Interviewer: Which surface does this nanobody cover on its target, a DUF86 domain-containing protein from Coriobacteriia?

The target sequence is: MNAKRDDLSRLQEIHDIILQTKRQLRALEFTRSRFCDPDNDEDDLIAEGIMNRVLRVTEEVGRLSDEVSQRYGFEKHAVLGVRNRLAHAYGDVDREIIWAVIEHDFDELLASCALYCEDNGLDLE

The starting nanobody is: QLQLVESGGGLVQAGGSMRLSCAASRNVDFSYMGWHRQAPGKQRELVAKIGALSTSYADSVKGRFTISRDNTKNTVYLQMNSLKVEDTAVYYCAAYNDDSITLYWGQGTQVTVSS

Computed backbone of the complex, before any changes:
Amino acid sequence: MNAKRDDLSRLQEIHDIILQTKRQLRALEFTRSRFCDPDNDEDDLIAEGIMNRVLRVTEEVGRLSDEVSQRYGFEKHAVLGVRNRLAHAYGDVDREIIWAVIEHDFDELLASCALYCEDNGLDLE
Amino acid sequence: QLQLVESGGGLVQAGGSMRLSCAASRNVDFSYMGWHRQAPGKQRELVAKIGALSTSYADSVKGRFTISRDNTKNTVYLQMNSLKVEDTAVYYCAAYNDDSITLYWGQGTQVTVSS
């Protein structure tokens, strides 16, 4: 099995989840306060769904090869820390930390995906 | 059109220091800015990056190079200390805008470290 092929599949998933999540948050006008401190059942359920998106992204980043992670700046160790907290303490995780991943780390991951694609003549779109 | 312009490269002796600058032609909120380098016969590699909350560095430059940015001047900097011959490369500035889903590159500046 070609390790490059496995990395490409994971990068595609990372890219797709991030873009879908950003689009959905924009469409719903779902804010940091609604995520961190929901005051109704619908927002609480949506917030749990968003945490699952972050979990899936961090899992895929954690499974990238060391070569790709180092070359393109995927912060594998920091991302695995977030993933482990979500996997083990889902209901007790600090939502402010998860929101910061969405606000800031998602865009850095997209940039790293773009760097990979440029070097390899690919388009994840 | 948005342009990134690098400056500050040149010739320096091993053990010396140099500061690179990269200015954006207009004020755009970049979620990612970074420095990359390409030595002769090698692939371009990430050197340092700066996001909203964090910085990171290639292992080969940790402790010697520092990335910083000045949003009032739309400029990112790379301070390079304790330079080694193996740091010789063309250095490129890169920036990513998530609104336009566009990765921007400068034209590069040559850094040559002589022994």

Designer: It covers a mostly helical surface, where the target's nonpolar L110, A111, A114 and L115 lie among acidic residues, including D105, D107, E108 and E118. Numbering runs sequentially along each chain, without an antibody scheme. All structures and binding effects here are computed estimates that experiments would have to confirm.

Interviewer: With the starting nanobody as the baseline, does Y96F make the association less stable?

Designer: No, predicted stability is about the same. In the binder's CDR3 loop, either ring rests against the target's L110, A111 and A114, so the tyrosine hydroxyl seems dispensable. A tie leaves the baseline unchanged.

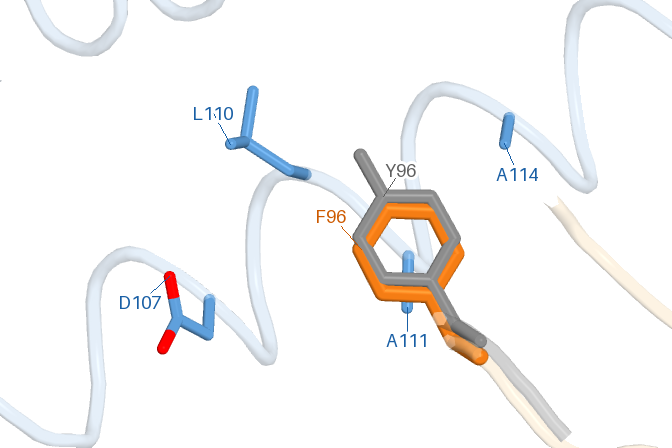
Y96F beside target D107, L110, A111 and A114, with the old side chain gray, the new one orange and target residues blue. Dashes in these pictures mark polar contacts in a single prediction; the discussion ignores those that don't recur across predictions.

Interviewer: Does Y96N weaken binding?

Designer: Yes, the predicted loss is large, and the candidate has no reliable bound arrangement. Short, polar asparagine is probably a poor substitute for a ring covering nonpolar surface. Y96 stays.

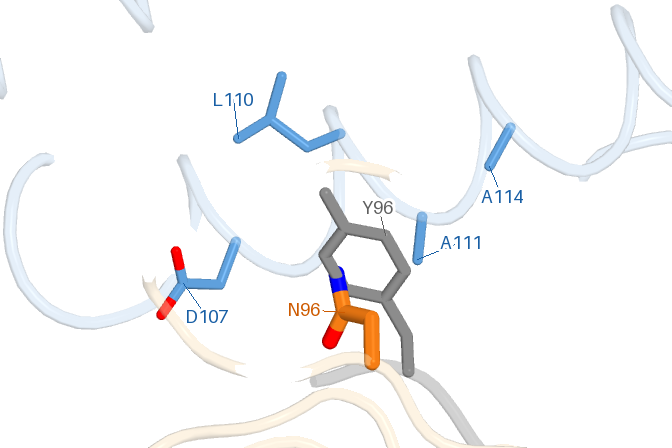
Y96N with target D107, L110, A111 and A114.

Interviewer: What is the expected effect of A52L?

Designer: It is expected to diminish binding. The binder's A52, in CDR2, sits against target H104. Leucine may be too bulky there, though this candidate's placement is too uncertain to show a clash. Alanine is retained.

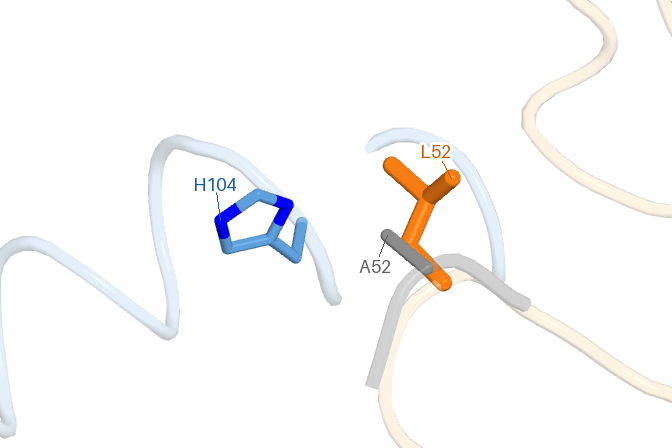
A52L with target H104.

Interviewer: Characterise the binding outcome of S31N.

Designer: Essentially unchanged binding is predicted. Serine at this CDR1 position touches target D107, and asparagine adds a hydrogen bond to it. That bond may merely replace bonds to water, bringing little net gain. The mutation is not kept.

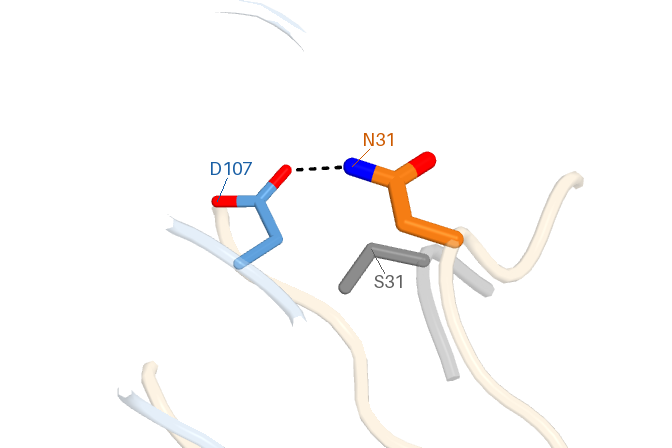
S31N with target D107.

Interviewer: Briefly: L53N and binding?

Designer: Little predicted effect. This CDR2 position loses its contact with target H104, while the neighbouring binder residue S54 gains a hydrogen bond to target E108. The two changes may offset each other, or leucine may contribute little. The baseline stands.

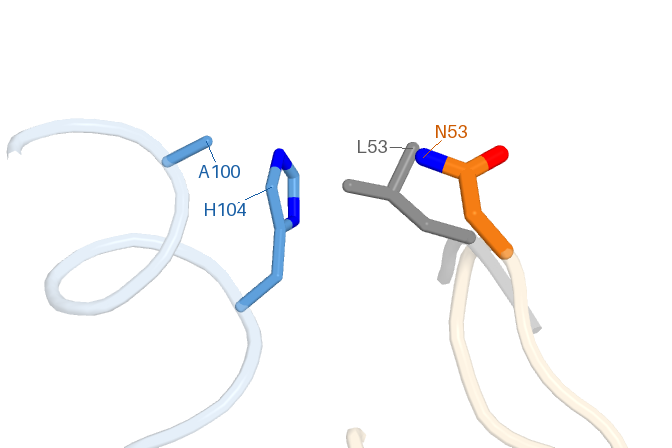
L53N with target A100 and H104.

Interviewer: Will the target be bound less tightly after S54K?

Designer: No, about equally tightly in the prediction. The CDR2 serine only grazes target E108, and lysine only skims E75, D105 and E108. A positive charge near acids apparently adds little without a settled pairing, so S54 remains.

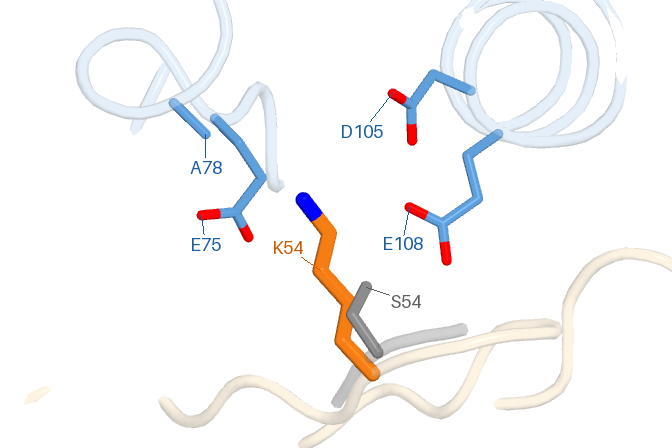
S54K with target E75, A78, D105 and E108.

Interviewer: Does L53R make the association less stable?

Designer: No, it is predicted to become more stable. Arginine keeps leucine's contact with target H104, reaches A100 and forms a salt bridge with D105. Its long hydrocarbon stem and charged tip plausibly suit a site offering both packing surface and an acid. This candidate becomes the baseline.

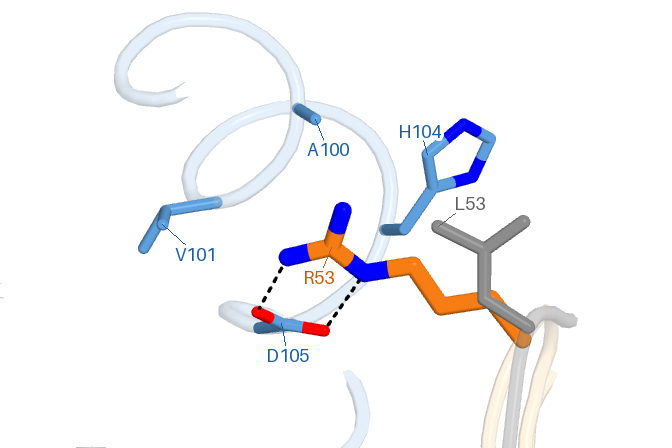
L53R with target A100, V101, H104 and D105.

Interviewer: Does Y32W weaken binding?

Designer: Yes, it is predicted to. The CDR1 tyrosine lies against target A111, while tryptophan also touches E108 and L115. The wider contact does not explain the loss, although the larger ring may fit awkwardly beside the acid. Y32 stays.

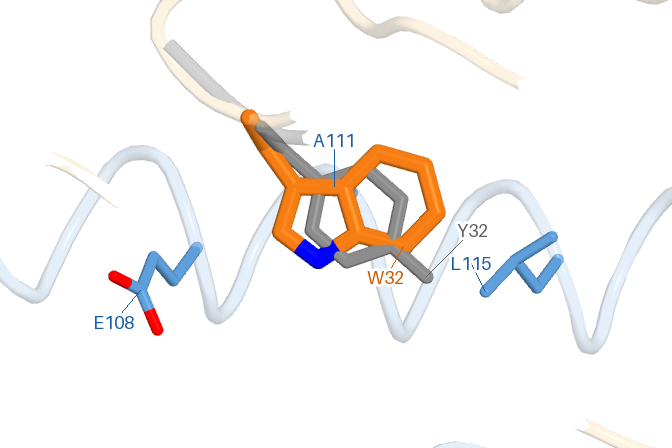
Y32W with target E108, A111 and L115.

Interviewer: What effect should I expect from L103I?

Designer: Expect diminished binding. Both side chains at this CDR3 position meet target A114 and L115, and binder S31 and Y96 even gain contacts with target D107. Isoleucine branches closer to the backbone, which might matter, but the contacts leave the result unexplained. Leucine is retained.

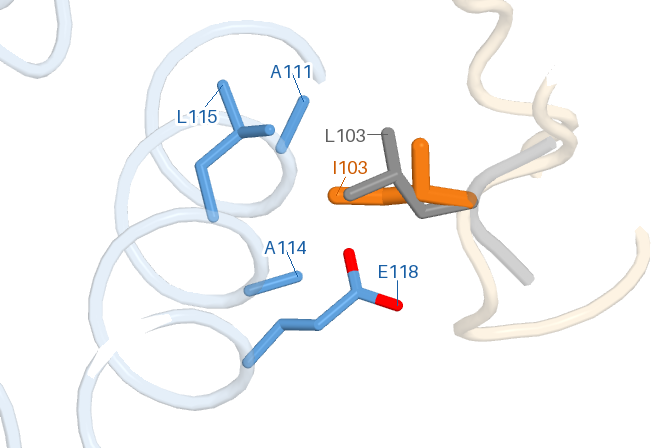
L103I with target A111, A114, L115 and E118.

Interviewer: How would you characterise Y96N+L103F?

Designer: Severely impaired binding is predicted. Binder N96 touches only target A111, giving up L110 and A114, while F103 keeps A114 and L115 and adds A111. Y96N alone is very damaging on the earlier baseline, so it is the likely cause, and a ring at 103 does not rescue it. Neither mutation is kept.

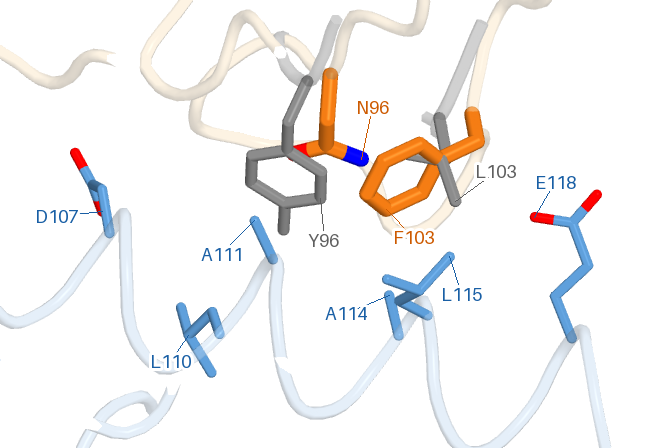
Y96N+L103F with target D107, L110, A111, A114, L115 and E118.

Interviewer: Briefly: I101L and binding?

Designer: A predicted improvement. Isoleucine at this CDR3 position has no lasting contact with the target, whereas leucine reaches target L19. The two are equal in size, so shape probably allows the new nonpolar contact. I101L joins L53R in the baseline.

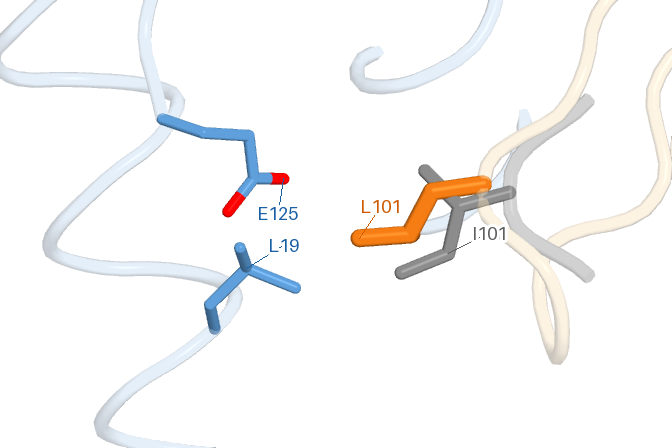
I101L with target L19 and E125.

Interviewer: Will the target be held less tightly after R53G?

Designer: Yes, less tightly, by the prediction. Glycine gives up the packing against target A100 and H104 and the salt bridge to D105. Binder S54 gains a hydrogen bond to target E108, apparently too little to compensate. R53 stays.

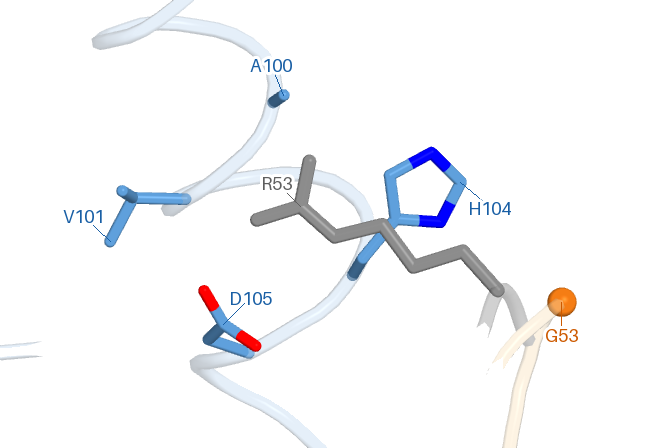
R53G with target A100, V101, H104 and D105.

Interviewer: Does K49L make the complex less stable?

Designer: Yes, predicted stability falls sharply. In CDR2, K49 lies against target G73, hydrogen bonds to its backbone and forms salt bridges with E75 and E108. Leucine can supply neither the charge nor the hydrogen bond, which probably explains why no dependable binding position emerges. Lysine remains.

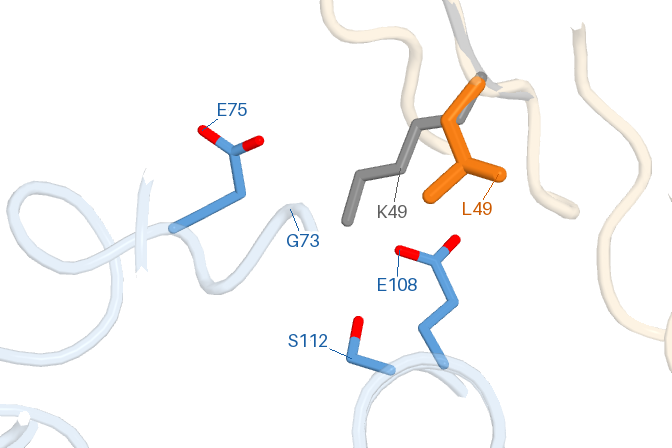
K49L laid onto the earlier design's pose, with target G73, E75, E108 and S112.

Interviewer: Does S31A+L103I weaken binding?

Designer: No, computed binding looks unaffected. Binder A31 still touches target D107, and I103 still meets A114 and L115, though binder D98 loses its salt bridge to target K22. L103I alone is unfavourable on an earlier baseline, so either S31A or the presence of L101 might offset it. The baseline does not change.

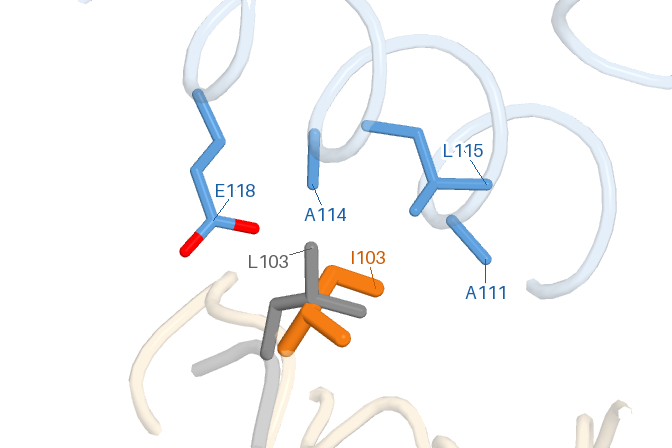
The L103I mutation of this pair, with target A111, A114, L115 and E118.

Interviewer: What is the expected effect of G51A?

Designer: No appreciable effect is expected. The CDR2 glycine hydrogen bonds to target E108 through its backbone, and alanine rests against that residue instead. It looks like an even trade, and G51 stays.

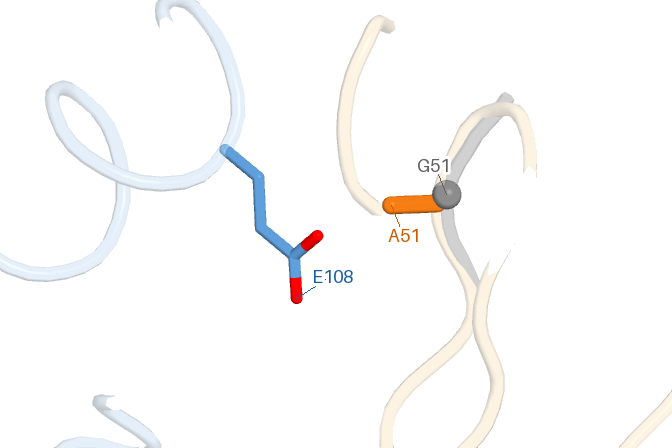
G51A with target E108.

Interviewer: Characterise the outcome of D98P+L101G.

Designer: Improved binding is predicted. In CDR3, D98 forms a salt bridge with target K22 but also lies against the similarly charged D107. Proline keeps the D107 contact and loses the bridge. Glycine at 101 gives up target L19, while binder L103 gains contact with target E118.

Relief of charge repulsion may help, as may a loop reshaped by rigid proline and flexible glycine. Neither mutation appears alone, so neither can take the credit. Both enter the baseline.

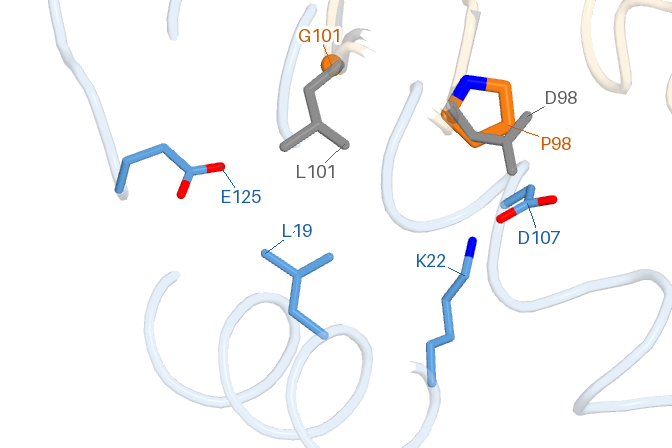
D98P+L101G with target L19, K22, D107 and E125.

Interviewer: Briefly: Y32W+R53I and binding?

Designer: The pair is predicted to impair it. Tryptophan again spreads from target A111 onto E108 and L115. Isoleucine keeps target H104 but loses A100 and the D105 salt bridge, and binder A52 no longer touches H104. Earlier candidates suggest that both mutations could contribute, in unknown shares. Neither is carried forward.

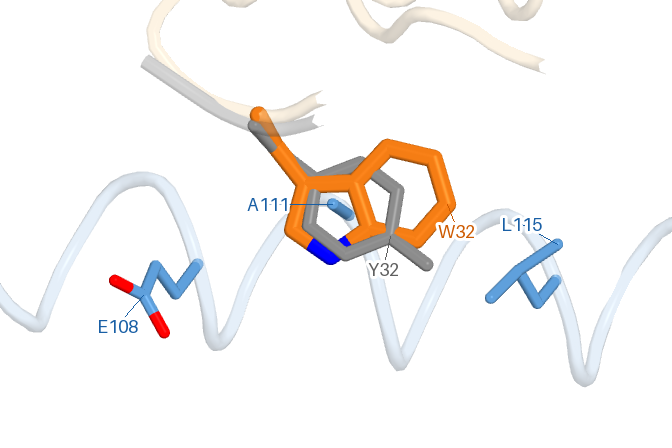
The Y32W mutation of this pair, with target E108, A111 and L115.

Interviewer: Will the target be bound less tightly after Y96M?

Designer: Yes, far less tightly in the prediction. Methionine keeps target L110 and A111 but exchanges A114 for D107. Binder P98 leaves D107 and makes a backbone hydrogen bond to target K22. Binder S31 also gains a hydrogen bond to D107, and binder D99 a salt bridge to target R26. These polar additions apparently cannot replace a flat ring that reaches A114, so Y96 stays.

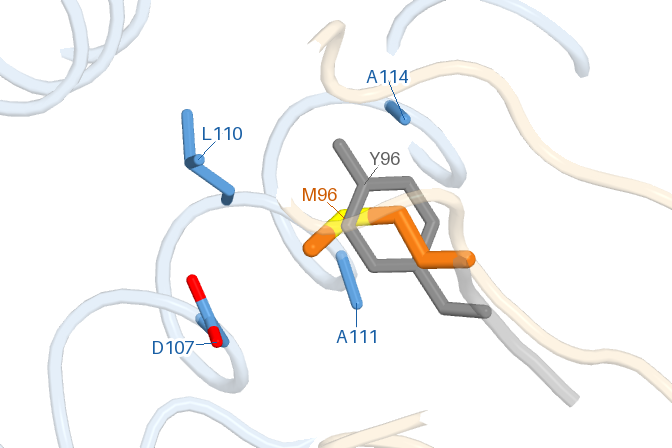
Y96M with target D107, L110, A111 and A114.

Interviewer: Which candidate is best overall?

Designer: The one carrying L53R+D98P+I101G relative to the start. It is predicted to bind far better than the starting nanobody, and its interface is modelled with confidence.

Its sequence is: QLQLVESGGGLVQAGGSMRLSCAASRNVDFSYMGWHRQAPGKQRELVAKIGARSTSYADSVKGRFTISRDNTKNTVYLQMNSLKVEDTAVYYCAAYNPDSGTLYWGQGTQVTVSS

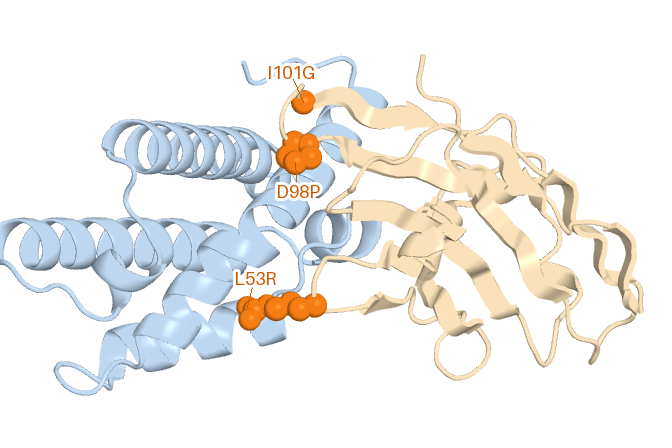
The whole final complex, with the target pale blue, the binder pale orange and side chains that differ from the start as orange spheres.

Interviewer: What does this target want from a binder?

Designer: The predictions favour well-fitted nonpolar side chains on the helical patch and positive charges paired with the surrounding acids. Binder position 96 needs an aromatic ring, tyrosine or phenylalanine, over target L110, A111 and A114. Binder K49 serves the target's G73 backbone and E108, and binder R53 combines packing on H104 with a salt bridge to D105.

Around these, the predictions favour the binder's Y32, L103 and small A52, with P98 and G101 as a pair. Framework residues H36, Q43, R44 and W105 cover the target around R71, L115 and E118, though no candidate tests them. Binder positions 31, 51 and 54 tolerate the substitutions tried without a clear gain.

The changes to avoid are removing the ring at 96, stripping the charge from 49 or 53, and adding bulk at 32 or 52. Extra contacts alone are a poor guide to better predicted binding.